Our target is a bacterial RNA polymerase sigma factor, or possibly one domain of it: DDLTLQEALNGFLGMLGEEKRNIFLRRYWYLDSVAEIAKRFGVSQSKVKTTLFRIRKQLREYLRKEGYTV

We start from an antibody Fv, with its heavy chain (HC) and light chain (LC) each numbered sequentially: VH: DVQLQESGPSLVKPSQTLSLTCSVTGDSITSGYWSWIRKFPGNRLEYMGYVSGRGSTYYNPSLKSRISITRDTSKNQYYLDLNSVTTEDTATYYCANLDKGYWGQGTLVTVSA VL: DIVLTQSPATLSVTPGNSVSLSCRASQSVSYLLHWYQQKSHESPRLLIKFTSPSHSGIPSRFSGSGSGTDFTLSINSVETEDFGMYFCQQSQRRPPTFGGGTKLEIK

Structure prediction before any mutation:
């Protein structure tokens, strides 16, 4: 169900540190490009990509523990 | 450029049904959550409910069975029906997509004998 | 329902000065607290979604902070176009609820 998955996503994002959460939200909610995010946060594009990859991996692990197929 | 526009009567008599239309341009209502929100005199906002892009609905329990939110994807419109209105339902009604920050300009509906 | 209490109800400020607006939730809303501006005769405008990140196109003088039950919207160096109503809104629990608003007006 869309709401149950949304609730799980919200819970996961609440566990992240503020900077990582804001990077994720910029990419996937606000649809900023990696370049725009890098500029906003004062970091390299490579750092943004690595951060997002790690967050996605953590999210997949979290959702599997909560019983979602990912 | 996304635009939401409310339309419908500005005056409704007590006990009648308030019916409003939200016309959406620039985005498709087939995804996301499409809401109705009202602002009472005195600036109090109340979330009324949504219809989703897949057709599911949610209604604020405070409105119980008086509210119905429906959609027509071929027209890219969604609708509010609020039954059995009283003067306490006088408010500015907004259509909105809260996730994306879209709001219509609002339409004042007065319920008066 | 989660009650959001905004304070102060009215805040008078001279342009150029900075202000902070408070939103307190009756129970935790985690980071799911959002801020809107509504000027006279306009629809609400999303300023901050998810506590701190500004929505697209929002001036940098607007910033948000807080967590759990206590949240703040800060406006550095208020400009004349900033006067109007400010609402917080939570999406942690259905129904989403709004605060009663803070009116920002010229001193």
């Amino acid at each position: 169900d869309d709401l149950t998955l949304q609730e799980a996503l919200n819970g996961f994002l609440g566990m992240l540190g503020e900077e990582k959460r804001n990077i994720f939200l910029r990419r996937y909610w606000y649809l900023d490009s990696v370049a725009e995010i890098a500029k906003r946060f004062g970091v390299s594009q490579s750092k943004v990509k690595t951060t997002l990859f790690r967050i996605r991996k953590q999210l997949r692990e979290y959702l599997r523990k909560e019983g979602y197929t990912v | 450029d996304v635009q939401l526009q409310e339309s419908g009567p500005s005056l409704v008599k007590p006990s009648q049904t308030l019916s409003l239309t939200c016309s959406v341009t620039g985005d498709s209502i087939t995804s996301g959550y499409w809401s109705w929100i009202r602002k009472f005199p005195g600036n109090r906002l109340e979330y009324m409910g949504y219809v989703s892009g897949r057709g599911s609905t949610y209604y604020n329990p405070s409105l119980k069975s008086r509210i119905s939110i429906t959609r027509d994807t071929s027209k890219n419109q969604y609708y509010l029906d609020l039954n059995s209105v009283t003067t306490e339902d006088t408010a500015t009604y907004y259509c909105a997509n809260l996730d994306k920050g879209y709001w219509g300009q609002g339409t004042l509906v007065t319920v008066s004998a | 329902d989660i009650v959001l209490t905004q304070s102060p109800a009215t805040l008078s400020v001279t342009p150029g000065n900075s202000v902070s607006l408070s939103c307190r939730a009756s129970q935790s809303v985690s980071y799911l607290l959002h801020w809107y501006q509504q000027k006279s005769h306009e629809s609400p405008r999303l300023l901050i979604k998810f506590t701190s990140p500004s929505h697209s196109g929002i001036p940098s003088r607007f910033s948000g902070s807080g967590s759990g039950t206590d949240f703040t919207l800060s406006i550095n160096s208020v400009e004349t176009e900033d006067f109007g109503m400010y609402f917080c809104q939570q999406s942690q629990r259905r129904p989403p609820t709004f605060g009663g608003g803070t009116k920002l007006e010229i001193k």

Every structure and binding outcome we discuss is predicted by a computational model, and none is measured.

The first mutant is HC Y50F, in CDR-H2, where the tyrosine only grazes target L3. Predicted binding is essentially unchanged, so we keep the starting design as the parent. The phenylalanine does settle against target L3, but that extra hydrophobic contact seems to count for little.

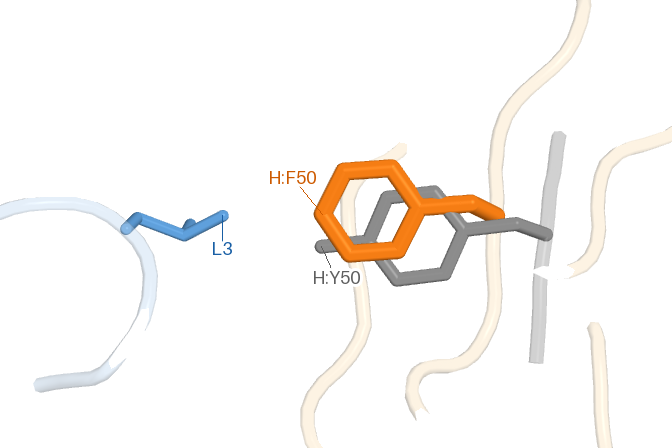
HC Y50F beside target L3, with the old side chain in gray, the new one in orange and the target in blue. These views use one predicted model apiece and draw its polar contacts as dashes; the text follows the consensus of the predictions, so the two can differ.

Now take LC Y31F, in CDR-L1. This tyrosine lies against target N10, L13, G14 and R21, and hydrogen-bonds to the backbone of N10. The change is expected to enhance affinity, and the mutant becomes the parent. Phenylalanine keeps the same neighbours without the hydrogen bond. Elsewhere, HC D99 loses its backbone hydrogen bond to target W29, and LC P53 leaves target Y30. Perhaps burying the hydroxyl costs more than its bond repays.

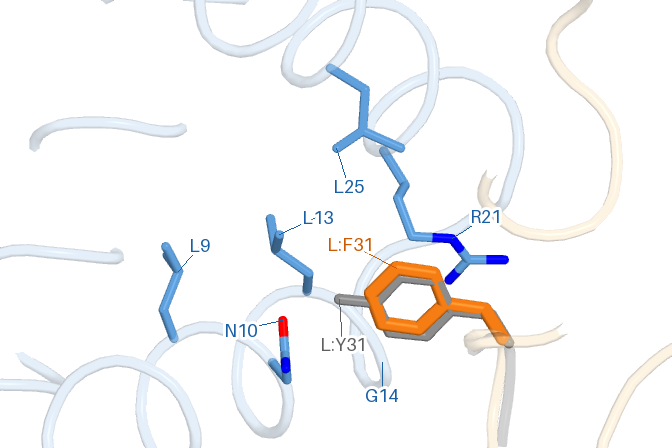
LC Y31F among target N10, L13, G14 and R21.

What happens with LC F31L, which replaces the ring resting on target N10, L13, G14 and R21? This is a far poorer predicted binder, so phenylalanine stays. The mutant cannot be placed reliably on the target, which leaves us no contacts to inspect. A plausible reading is that this stretch of helix, left open by its glycine, suits a broad, flat ring better than a smaller, branched side chain.

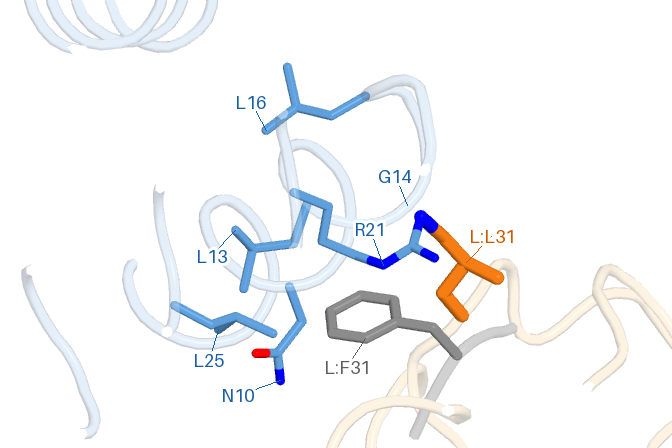
LC F31L with target N10, L13, G14, L16, R21 and L25.

We move to CDR-L2 for LC S52L. The serine hydrogen-bonds to target E18 and N22. Here the modelled interface deteriorates, and we keep the parent. Leucine trades those bonds for packing against target N22, L25 and Y30. Its neighbours shift too: LC F31 reaches target L25 and the LC K49 backbone bonds to target Y30, but HC D99 and LC K49 stop packing against target W29, and LC P53 against target N22. The new contacts apparently cannot make up for those lost.

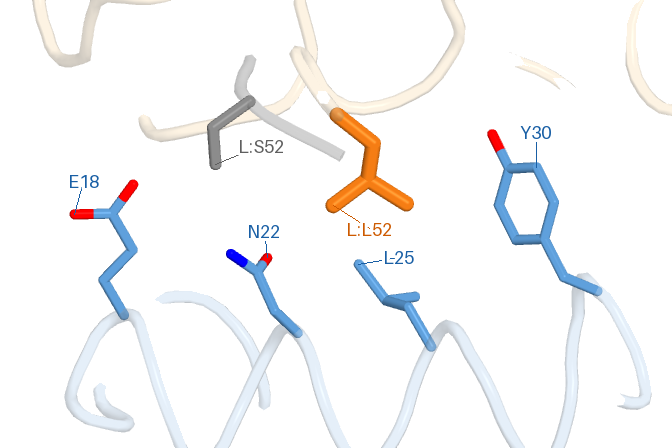
LC S52L near target E18, N22, L25 and Y30.

Next comes a pair, LC K49M+S54W. The framework lysine leans on target W29, while the CDR-L2 serine bonds through its backbone to target R26. The mutant underperforms badly in silico and is dropped. No dependable binding arrangement emerges. The lost charge or the added bulk could be responsible, and we cannot separate them.

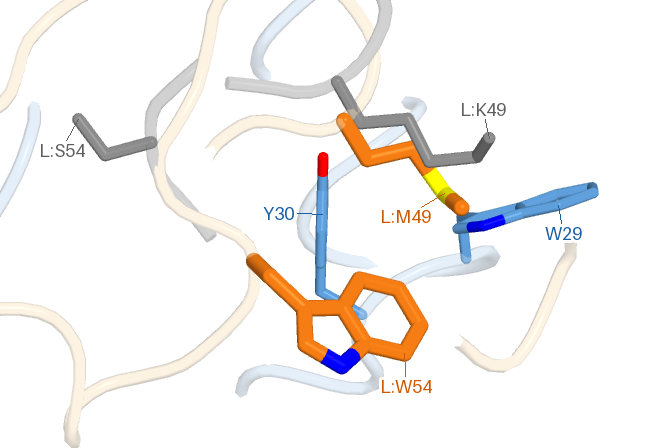
LC K49M+S54W with target W29 and Y30.

Consider LC P53N, in the same loop, where the proline sits against target N22. The modelled interface improves, and we carry this change forward. Asparagine hydrogen-bonds to target N22 and contacts Y30, although the bond from the LC S54 backbone to target R26 disappears. The gain may come from these new contacts, from releasing proline's constraint on the loop, or from both.

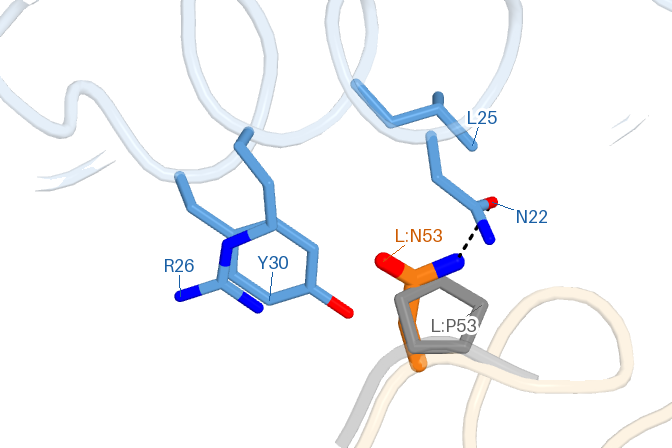
LC P53N facing target N22, L25, R26 and Y30.

With LC K49Y we return to the framework lysine, which in the current parent only brushes target W29 and Y30. This change is expected to reduce affinity sharply, so the lysine remains. The tyrosine hydrogen-bonds to target R26 and lies against Y30, which sounds attractive and does not explain the result. Notice that a residue with little direct contact can still be hard to replace.

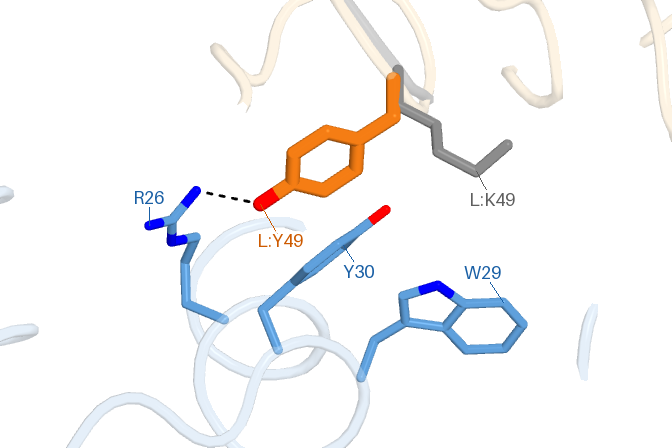
LC K49Y beside target R26, W29 and Y30.

Now LC S52E puts a charge in place of the serine that bonds to target E18 and N22. We get a much poorer predicted binder and set it aside. Glutamate touches both partners and still bonds to target N22, and LC R94 gains contact with target L3. However, the new carboxylate sits close to that of target E18, so repulsion is a likely cause. Together with the leucine result, this suggests a site for something small, polar and uncharged.

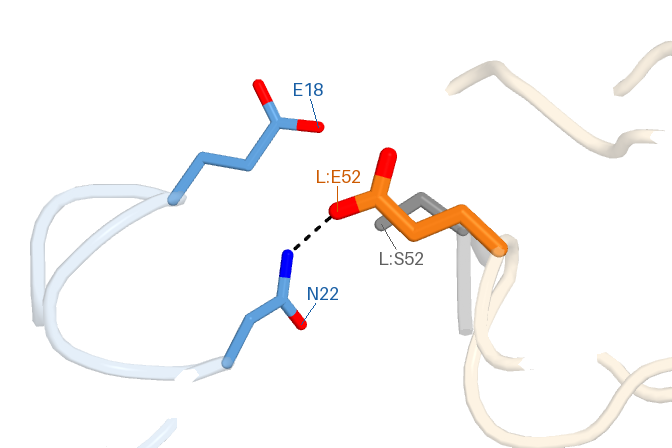
LC S52E next to target E18 and N22.

Back in CDR-L1, LC S30A removes the hydroxyl from a serine that has only glancing contact with target G14. The mutant underperforms in silico, and the parent stands. Alanine makes no lasting contact with the target. So faint a loss hardly explains the outcome, though the serine might help to shape the loop that presents LC F31.

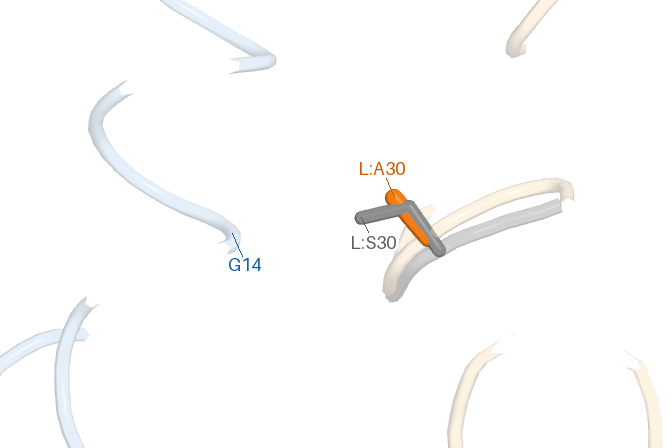
LC S30A near target G14.

In LC F50A, the residue being replaced is a CDR-L2 phenylalanine that presses against target L25 and W29. The change is expected to reduce affinity and is not kept. Alanine scarcely reaches target N22 and L25. Packing is also lost between HC D99 and target W29, LC F31 and target N10, and LC N53 and target Y30, although LC S54 regains its bond to target R26 and LC R94 meets target L3. The ring probably both covers a hydrophobic patch and helps to seat its neighbours.

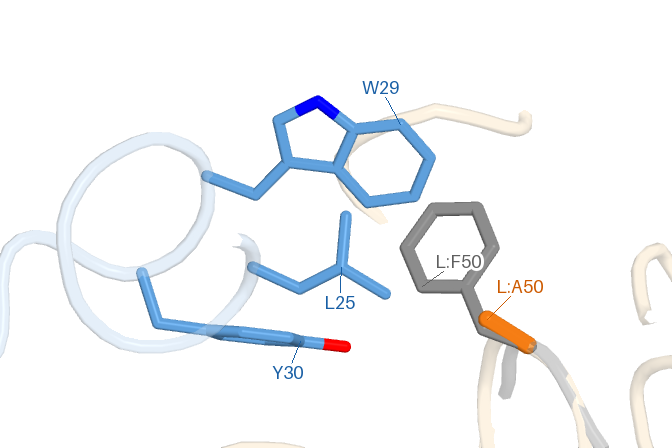
LC F50A with target L25, W29 and Y30.

How about LC S54E? In the parent, this serine is only just in contact with target R26. The two designs perform about equally in silico, so we stay with serine. Glutamate forms a salt bridge with target R40, but the cost of stripping water from the charges and fixing flexible side chains may cancel the benefit.

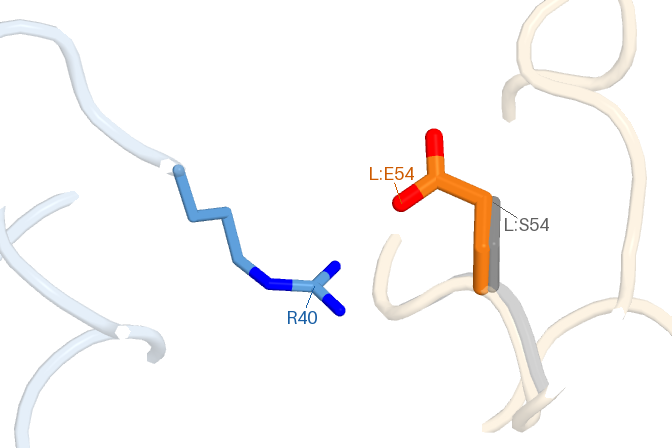
LC S54E and target R40.

LC F31Q+N53I alters two loops at once. The phenylalanine covers target N10, L13, G14 and R21, while the asparagine bonds to target N22 and touches Y30. The pair is expected to reduce affinity greatly, and neither change goes forward. There is no trustworthy bound structure to examine. Given LC F31L, we might suspect the missing ring, but this mutant cannot tell us what isoleucine does alone.

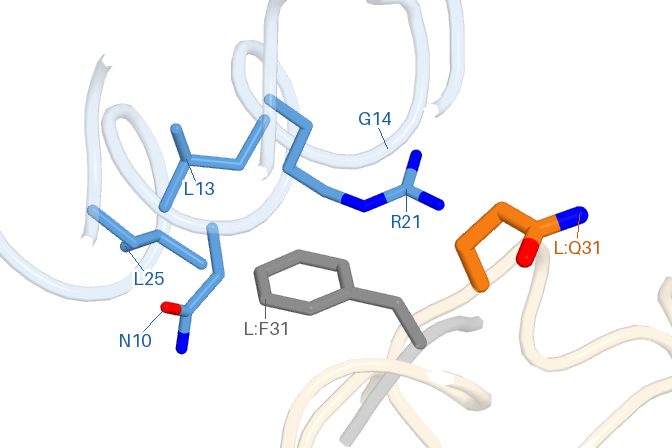
The F31Q change of LC F31Q+N53I, with target N10, L13, G14, R21 and L25.

Another pair is LC N53L+P96K. Again the asparagine bonds to target N22 and touches Y30, whereas the proline, in CDR-L3, has no consistent contact with the target. This mutant is a better predicted binder and becomes the parent, with both changes. Leucine nestles among target N22, L25, R26 and Y30. The LC S54 backbone bonds to target R26 again, and LC H55 gains packing and a hydrogen bond with target Y30. The new lysine finds no stable partner on the target. Fuller packing by leucine is a tempting explanation, but neither change is tested alone, so the credit belongs to the pair.

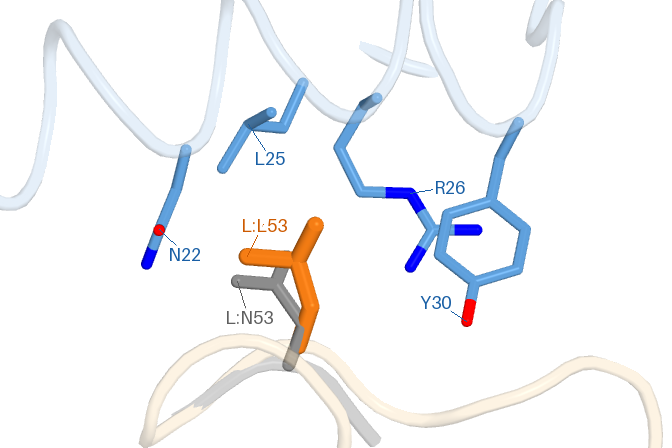
The N53L change of LC N53L+P96K, with target N22, L25, R26 and Y30.

Further along CDR-L2 we have LC S56A, at a serine that skims target Y30. The modelled interface is about as good as before, and the parent is retained. Alanine skims the same tyrosine, so the hydroxyl seems dispensable. A salt bridge also appears between HC R54 and target D2, with no evident net benefit.

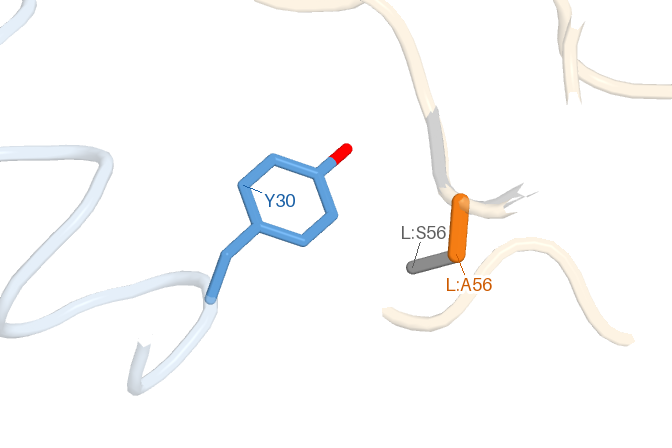
LC S56A beside target Y30.

Now look at LC L53M, which replaces the leucine lying among target N22, L25, R26 and Y30. In silico it underperforms the parent, so leucine stays. Methionine touches the very same residues, so the contacts alone offer no explanation. Its more flexible chain may fit less snugly or cost more to hold still.

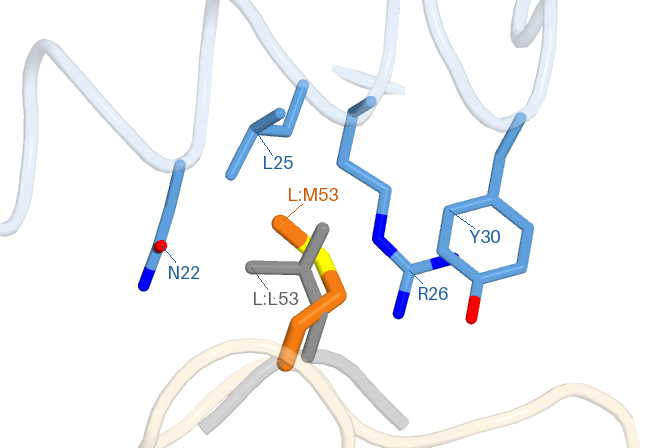
LC L53M among target N22, L25, R26 and Y30.

LC L53Q puts an amide where that leucine meets target N22, L25, R26 and Y30. The modelled interface deteriorates, and the change is discarded. Glutamine hydrogen-bonds to target N22 and R26 and rests against N22 and Y30, but no longer covers L25. LC F50 gains contact with target Y30, while LC F31 loses its packing against target N10, and the hydrogen bonds from LC S52 to target E18 and LC H55 to target Y30 break. The new polar bonds seem to be worth less than what they displace.

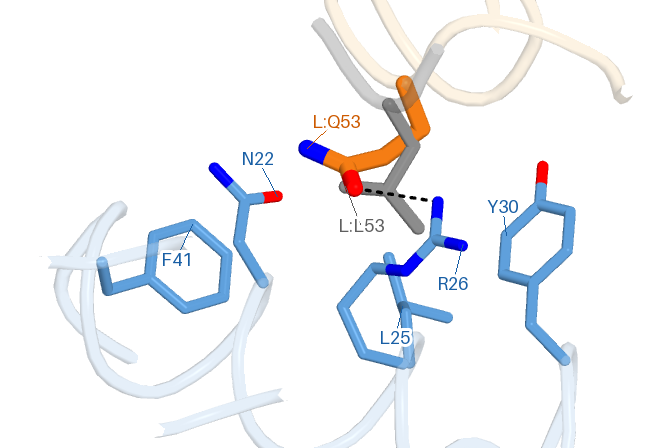
LC L53Q with target N22, L25, R26, Y30 and F41.

The best design overall therefore carries LC Y31F+P53L+P96K, with the HC unchanged. It is a far better predicted binder than the starting design, and its interface is modelled with confidence.

Here is its sequence: VH: DVQLQESGPSLVKPSQTLSLTCSVTGDSITSGYWSWIRKFPGNRLEYMGYVSGRGSTYYNPSLKSRISITRDTSKNQYYLDLNSVTTEDTATYYCANLDKGYWGQGTLVTVSA VL: DIVLTQSPATLSVTPGNSVSLSCRASQSVSFLLHWYQQKSHESPRLLIKFTSLSHSGIPSRFSGSGSGTDFTLSINSVETEDFGMYFCQQSQRRPKTFGGGTKLEIK

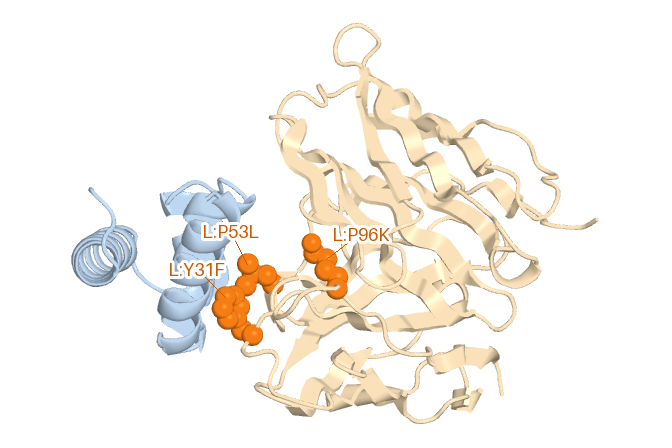
The whole final complex, with the target in pale blue, the binder in pale orange and the side chains of LC Y31F+P53L+P96K as orange spheres.

So what does this target want from a binder? The predictions favor an interface carried mainly by CDR-L1 and CDR-L2 against the target's helices. At LC 31 they favor an aromatic ring over target N10, L13, G14 and R21, with phenylalanine ahead of tyrosine. They also favor keeping the ring at LC 50, against target L25 and W29, and a small, neutral hydrogen-bonding residue at LC 52, facing target E18 and N22. At LC 53, with LC K96 present, leucine is preferred to methionine or glutamine for the surface formed by target N22, L25, R26 and Y30. Around this core, LC K49 and HC D99 meet target W29, the LC S54 backbone bonds to target R26, and LC H55 engages target Y30.

The same predictions argue against removing either ring, placing bulk or especially negative charge at LC 52, putting tyrosine at LC 49, or trimming LC S30 to alanine. Extra salt bridges to target R40 or D2 bring no clear predicted gain. What the predictions favor is well-fitted hydrophobic packing that leaves the hydrogen bonds of CDR-L2 in place.